# Designing a minibinder against a prophage protein

The target is a prophage protein, with this sequence: MKDLTLKFADRADFSAFMESIGYYDDESMQGDILIDVIGNVYKETGELTEDGEPVCVKEDGYFVNVRIINDAKKSSIFDKYAIVVEHQLRGWM

The starting binder has this sequence: SKNRYFVYRKGDASVTVVVDERGNITHSVLNADDEAFDYELIREARREFDKAVAAGVPLKEPIQ

Predicted complex (target, then binder):
Amino acid sequence: MKDLTLKFADRADFSAFMESIGYYDDESMQGDILIDVIGNVYKETGELTEDGEPVCVKEDGYFVNVRIINDAKKSSIFDKYAIVVEHQLRGWM
Amino acid sequence: SKNRYFVYRKGDASVTVVVDERGNITHSVLNADDEAFDYELIREARREFDKAVAAGVPLKEPIQ
Repeated sequence: MKDLTLKFADRADFSAFMESIGYYDDESMQGDILIDVIGNVYKETGELTEDGEPVCVKEDGYFVNVRIINDAKKSSIFDKYAIVVEHQLRGWM
Repeated sequence: SKNRYFVYRKGDASVTVVVDERGNITHSVLNADDEAFDYELIREARREFDKAVAAGVPLKEPIQ
């Protein structure tokens, strides 16, 4: 079992990739590769607006958790998008 | 993972407020079909988070 964090340019980039590998049409692949979309990430700046609301800034990228059940297969198809993180951006849900 | 969460849902959109082990909010994540109202949704989620914390509602942990 192997967990990956993927970074795409945007939601459309992620959607096109998933279609290109045929994920939604392949029940075997769906059983071997689990997907949990994180989405867009907004970091706290520590600043407040004039109205006292917290200021957040969107991080570049569109992020996805991937879990590969059989580590001997298919992890290389994600190599273009896989990033190294010290901590998960969001744990699996 | 040692982070904890507060999840805010509105229609098909969700915002997750991420809280580190020290209790600090580090970031929020948005999953929505329409991203045009992203900052408004995050501010709404943060206000609901503050209410939940004040009421003593426990934060969620990741499944696994």

Every structure here is computed, and every outcome comes from comparing predicted interfaces rather than from measurement.

## The central loop, the helix and the first strand

Does N31V, in the binder's central loop, help or hurt predicted binding?

Result: It hurts badly, so the starting design remains the current lead. Binder Asn31 only grazes target Val37, Ile38 and Tyr62, and valine makes similarly faint contact with Val37, Ile38 and Arg90. Elsewhere, binder Thr26 loses its backbone hydrogen bond with target Glu44, binder Val29 leaves target Val41, and binder Tyr39 loses its bond to the backbone of target Lys58. A branched valine may reshape the loop enough to disturb the neighbouring strand.

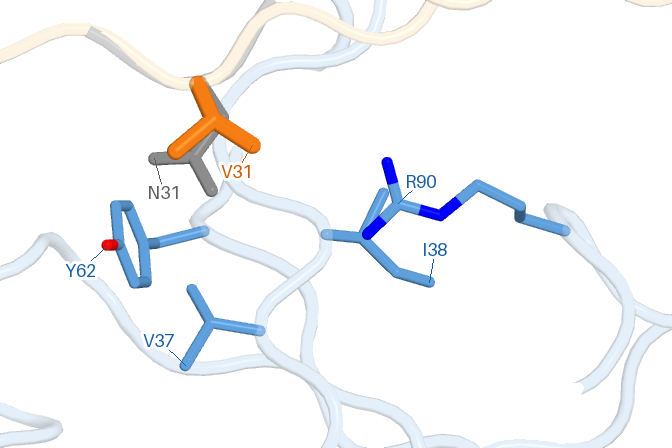
N31V is shown with the old side chain in gray, the new one in orange, and target Val37, Ile38, Tyr62 and Arg90 in blue. These views use one predicted model apiece and draw its polar contacts as dashes; the text follows the consensus of the predictions, so the two can differ.

If we introduce R46Y in the helix, should we expect the binder to improve?

Result: No, expect a steep decline. Binder Arg46 forms a salt bridge with target Glu44 and rests against target Pro54. With tyrosine there, the binder cannot be placed reliably on the target. Losing the positive charge that pairs with Glu44 is a plausible cause.

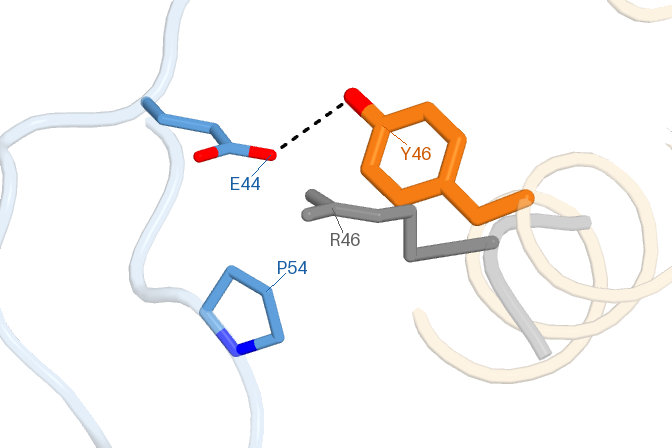
R46Y is shown beside target Glu44 and Pro54.

Does Y5L, in the first strand, leave the binder with less predicted affinity than the current lead?

Result: No, it is predicted to hold more, and Y5L is carried forward. Binder Tyr5 lies against target Arg90 and hydrogen-bonds to the backbone of target Gly91. Leucine keeps the packing and gives up the bond. Binder Asn3 now bonds to the backbone of target Gln88 and Leu89, and binder His27 reaches target Tyr42.

In exchange, binder Ile25 leaves target Glu44, and binder His27 and Tyr39 lose their bonds to the target backbone. The smaller side chain may let its neighbours settle more favorably overall.

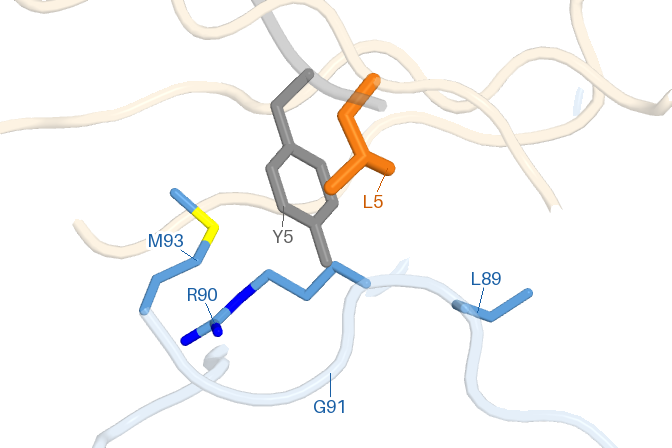
Y5L is shown with target Leu89, Arg90, Gly91 and Met93.

What does R46M do to predicted affinity for the target?

Result: It lowers it sharply, and no dependable bound arrangement emerges. Methionine is long and flexible and could in principle mimic the packing of binder Arg46 against target Pro54, but it cannot form the salt bridge with target Glu44. Together with R46Y, this suggests that bulk alone does not replace the charge.

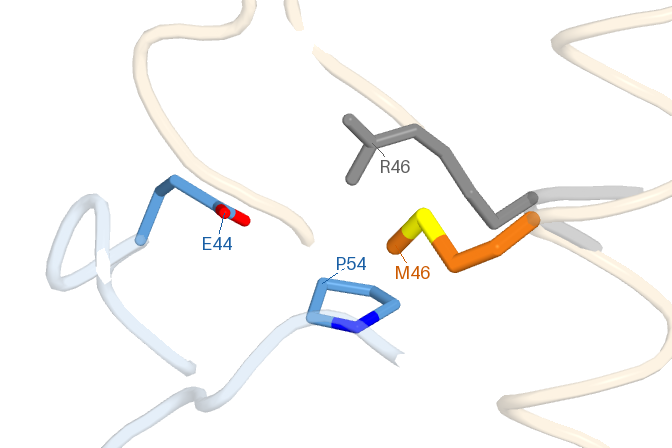
The R46M variant is laid onto the earlier design's pose, beside target Glu44 and Pro54.

Is E35Y, near the start of the helix, expected to help or hurt binding?

Result: It is expected to hurt greatly. Binder Glu35 hydrogen-bonds to target Asn40 in the current lead, whereas the tyrosine variant has no trustworthy placement. A large, neutral ring may be a poor substitute for a carboxylate in this polar contact.

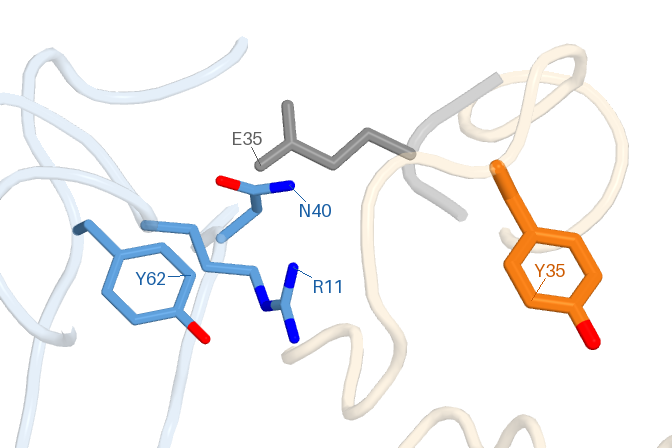
E35Y is shown with target Arg11, Asn40 and Tyr62.

Should we expect an improvement from N31Y in the central loop?

Result: No, expect a large decline. Binder Asn31 now sits against target Val37, and replacing it with tyrosine leaves the binder's position uncertain. Since valine also fares poorly, the loop may need a small polar residue, or the backbone shapes that asparagine readily adopts. Its modest direct contact does not explain so large an effect.

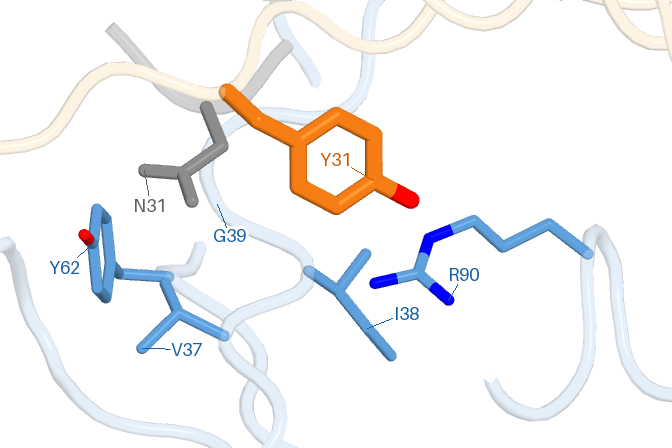
The N31Y variant is laid onto the earlier design's pose, with target Val37, Ile38, Gly39, Tyr62 and Arg90.

## The pairing strand and the amino terminus

Does H27Y, in the third strand where the binder pairs with the target's backbone, retain less predicted affinity than the current lead?

Result: No, it holds more in the prediction, and H27Y joins Y5L in the current lead. Binder His27 touches target Val41, Tyr42, Lys43 and Leu89. With tyrosine the binder shifts: the new ring lies against target Tyr42, Glu44 and Cys56, and the residue hydrogen-bonds to Glu44.

The backbone pairing moves too. Target Tyr42 now pairs with binder Tyr27 instead of Ser28, and target Glu44 with binder Ile25 instead of Thr26. Binder Thr26 gains contact with target Lys43, while binder Val29 leaves target Ile38. The strand has in effect slid by a residue, perhaps because tyrosine can offer both aromatic packing and a polar tip in the new position.

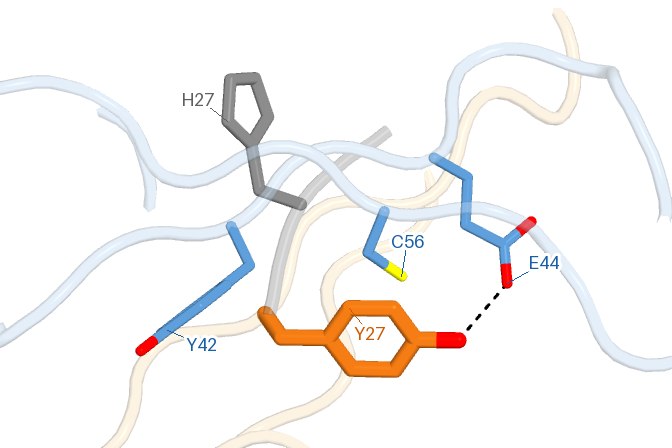
H27Y is shown with the old binder laid onto the new pose, beside target Tyr42, Glu44 and Cys56.

What does K2G, near the binder's amino terminus, do to modelled affinity?

Result: It leaves it essentially unchanged, and the change is not kept. Neither lysine nor glycine makes a lasting contact with the target from this loop position, which probably explains why removing the whole side chain matters so little.

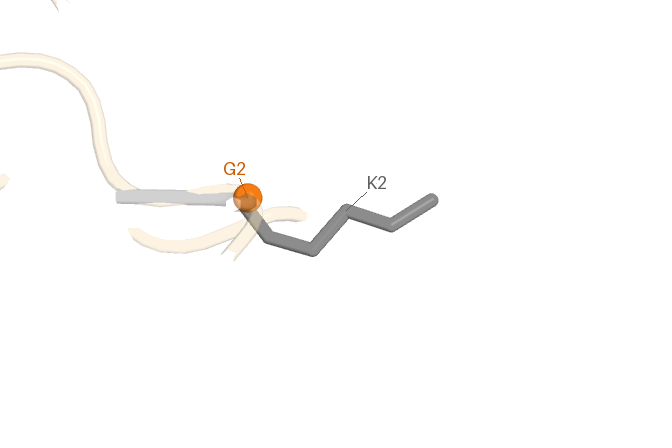
K2G is shown with no target residue close enough to be drawn.

Does I25E, in the pairing strand, help or hurt computed binding?

Result: It hurts severely. Binder Ile25 pairs its backbone with target Glu44 and also packs against that residue. Glutamate instead puts a negative charge close to the negative Glu44. The binder shifts, its Tyr27 loses both packing and hydrogen bonding with Glu44, and its Ser28 loses a bond to the backbone of target Ile38. Charge repulsion is the likely trigger.

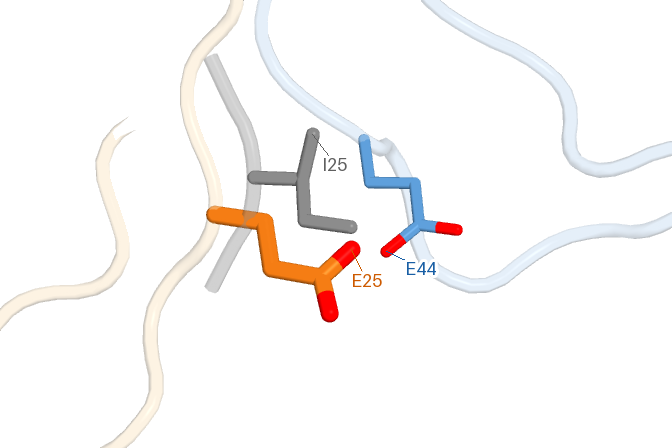
I25E is shown beside target Glu44.

If we put N3Y into the amino-terminal loop, should the binder improve?

Result: No, expect no meaningful change, so asparagine stays. Binder Asn3 hydrogen-bonds to the backbone of target Leu89. Tyrosine bonds to the backbone of target Gln88 instead and leans on target Arg90, while binder Thr16 gains contact with target Met93. The exchange appears to be about even, a reminder that added contacts need not make a better design.

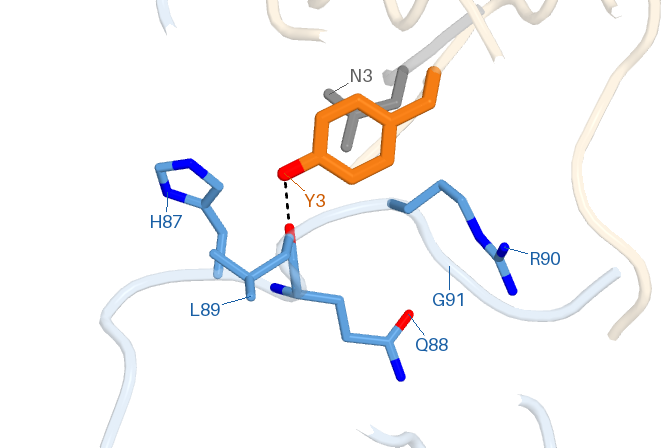
N3Y is shown with target His87, Gln88, Leu89, Arg90 and Gly91.

## The helix face

Does the D38N variant, changed in the helix, retain less predicted affinity than the current lead?

Result: No, it is expected to hold more, and D38N is carried forward with Y5L and H27Y. Binder Asp38 hydrogen-bonds to target Asn40 and Tyr42 and packs against Tyr42. Asparagine keeps the interactions with Tyr42 but not the bond to Asn40.

Farther away, binder Asn3 and Ser28 gain hydrogen bonds with target Arg90, the former to its backbone, and binder Thr16 meets target Met93. Binder Tyr39 loses a bond to the backbone of target Cys56. A neutral amide may be easier than a charged group to bury beside an aromatic ring, though the distant gains could also contribute.

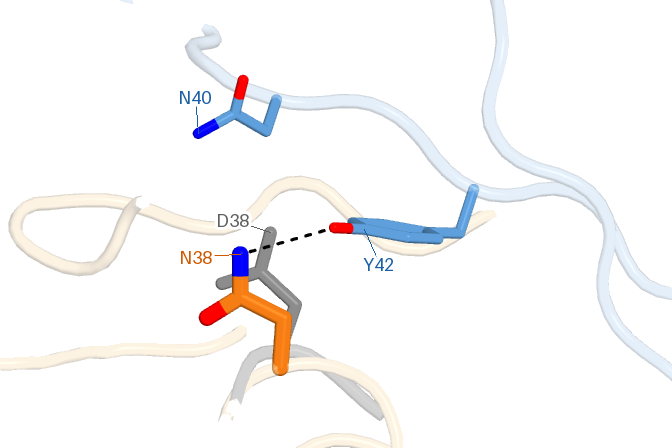
D38N is shown beside target Asn40 and Tyr42.

What does Y39F, at the next helix position, do to predicted affinity?

Result: It lowers it. Both rings rest against target Tyr42 and Cys56, so the local contacts do not explain the decline. Elsewhere, binder Leu5 and Thr16 lose target Met93, and binder Ser28 loses its bond to target Arg90. New contacts form between binder Asn3 and target Leu89, binder Leu5 and target Arg90, and binder Arg43 and target Glu53. The hydroxyl may matter indirectly, through the way the binder sits.

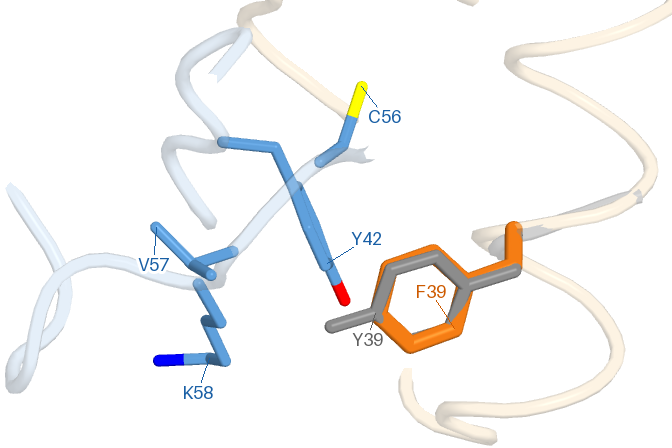
Y39F is shown with target Tyr42, Cys56, Val57 and Lys58.

Is E35N predicted to help or hurt binding?

Result: It is predicted to hurt. In the current lead, binder Glu35 hydrogen-bonds to target Tyr42 and lies against target Lys58. Asparagine keeps the bond but no longer touches Lys58, which may favor a longer, negatively charged neighbour. Distant contacts also rearrange: binder Asn3, Val18 and Thr26 engage target Leu89, while binder Thr16 lets go of target Arg90 and Met93.

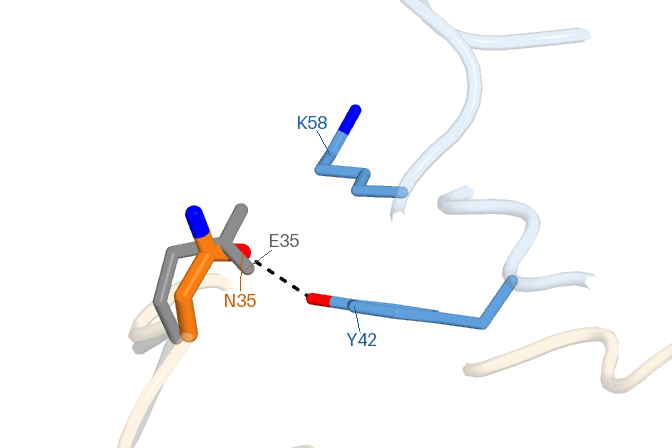
E35N is shown beside target Tyr42 and Lys58.

## Strand and helix around target Glu44 and Tyr42

If we introduce I25E now that the binder carries Asn38, should we expect an improvement?

Result: No, expect a steep decline. Binder Ile25 still packs and pairs with target Glu44 in the current lead, and this time the glutamate variant cannot be positioned with any confidence. The repulsion suggested by the earlier I25E step remains a reasonable explanation.

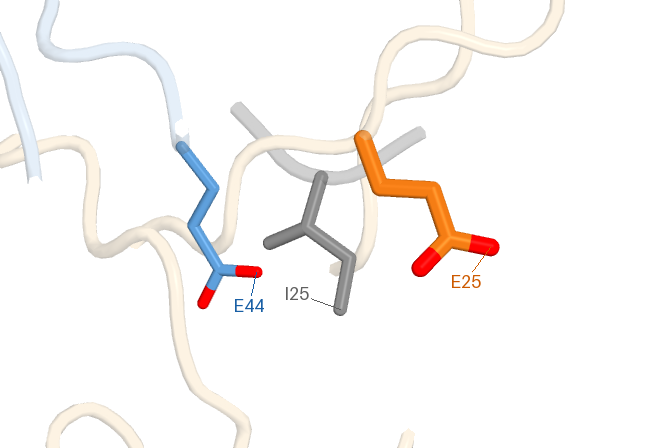
The I25E variant is laid onto the earlier design's pose, beside target Glu44.

Does the R46H variant retain less modelled affinity than the current lead?

Result: Yes, it is modelled to retain less. Histidine touches target Pro54 but loses the salt bridge that binder Arg46 makes with target Glu44. Binder Leu5 also leaves target Met93, binder Asn3 and Thr16 leave target Arg90, and new contacts gather on target Leu89. Histidine is shorter than arginine and mostly neutral, so, like tyrosine and methionine, it probably lacks the positive charge this position needs.

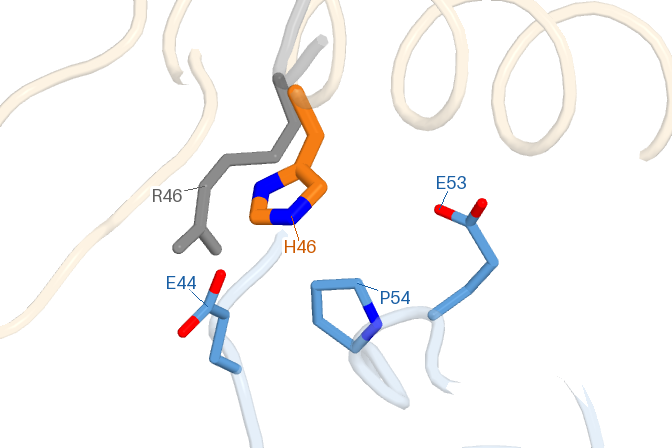
R46H is shown with target Glu44, Glu53 and Pro54.

What does E35Y do to predicted affinity when made in the current lead?

Result: It lowers it, though less drastically than in the earlier E35Y step. Tyrosine keeps the contact with target Lys58 but loses the hydrogen bond to target Tyr42, and binder Asp33 stops packing against target Arg11. This mirrors E35N, which keeps the bond and loses the packing. Glutamate may be preferred because it manages both.

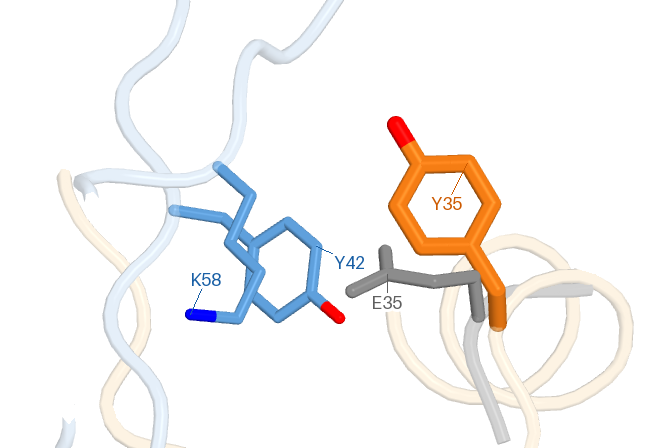
E35Y is shown beside target Tyr42 and Lys58.

## The binder's sheet

Does V7T, in the first strand, help or hurt predicted binding?

Result: It does neither, and valine stays. Binder Val7 only brushes target Met93, as does the similarly shaped threonine. So slight a contact seems indifferent to swapping a methyl group for a hydroxyl.

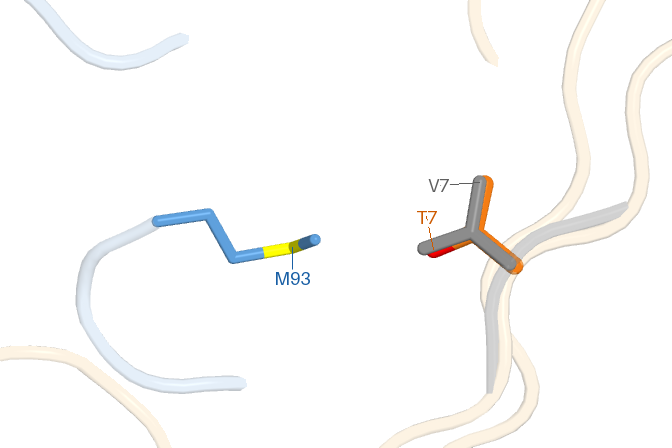
V7T is shown beside target Met93.

If we introduce Y27E in the pairing strand, should we expect a better binder?

Result: No, expect a far weaker one. Binder Tyr27 pairs its backbone with target Tyr42, packs against target Tyr42, Glu44 and Cys56, and hydrogen-bonds to Glu44. With glutamate, no reliable complex is predicted. The change removes the ring and could bring a negative charge near Glu44, and this step cannot separate those effects.

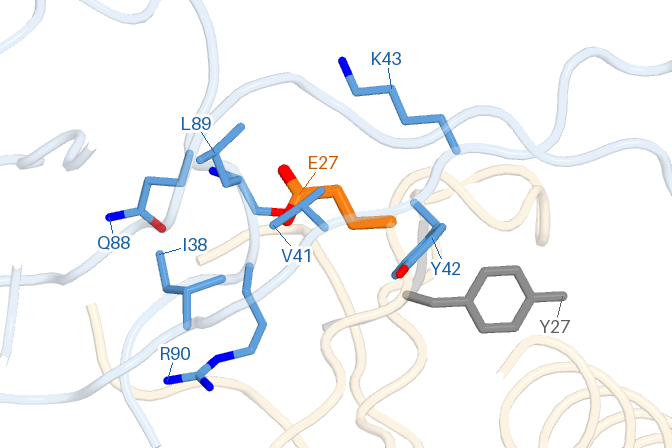
The Y27E variant is laid onto the earlier design's pose, with target Ile38, Val41, Tyr42, Lys43, Gln88, Leu89 and Arg90.

## The whole interface

The best design carries Y5L, H27Y and D38N. It is predicted to bind far better than the starting design, and its interface is modelled with confidence.

Its sequence is: SKNRLFVYRKGDASVTVVVDERGNITYSVLNADDEAFNYELIREARREFDKAVAAGVPLKEPIQ

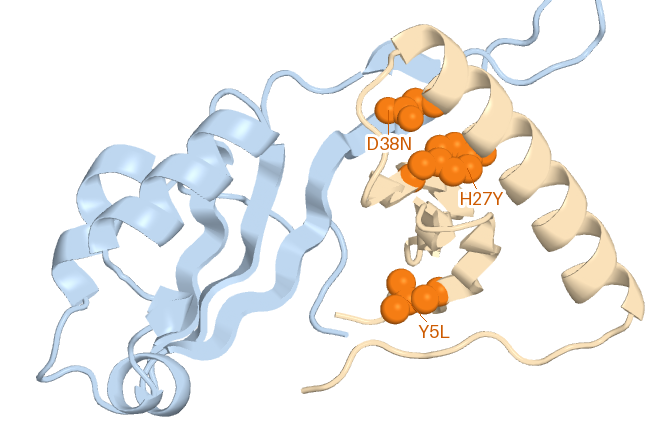
The final complex is shown with the target in pale blue, the binder in pale orange, and the side chains changed by Y5L, H27Y and D38N as orange spheres.

What does this target want from a binder? The predictions favor a strand that pairs with target Asn40, Tyr42 and Glu44, here through binder Val29, Tyr27 and Ile25. They favor tyrosine at binder position 27, for its ring and polar tip, and a nonpolar residue over an acidic one at 25.

On the binder's helix, they favor surrounding target Tyr42 with glutamate at 35, a neutral amide at 38 and tyrosine at 39, while a long, positive arginine at 46 meets target Glu44. At the edges, they prefer leucine to tyrosine at binder position 5, near target Arg90 and Met93, and a small polar asparagine at 31. Binder Asp33 and Arg47 form salt bridges with target Arg11 and Glu53, and binder Ile63 pairs with target Trp92, but no step changes these positions.

The predictions argue against acidic residues at binder positions 25 and 27, uncharged replacements at 46, valine or tyrosine at 31, asparagine or tyrosine at 35, and removal of the hydroxyl at 39. Binder positions 2, 3 and 7 tolerate the changes tried, with no predicted gain.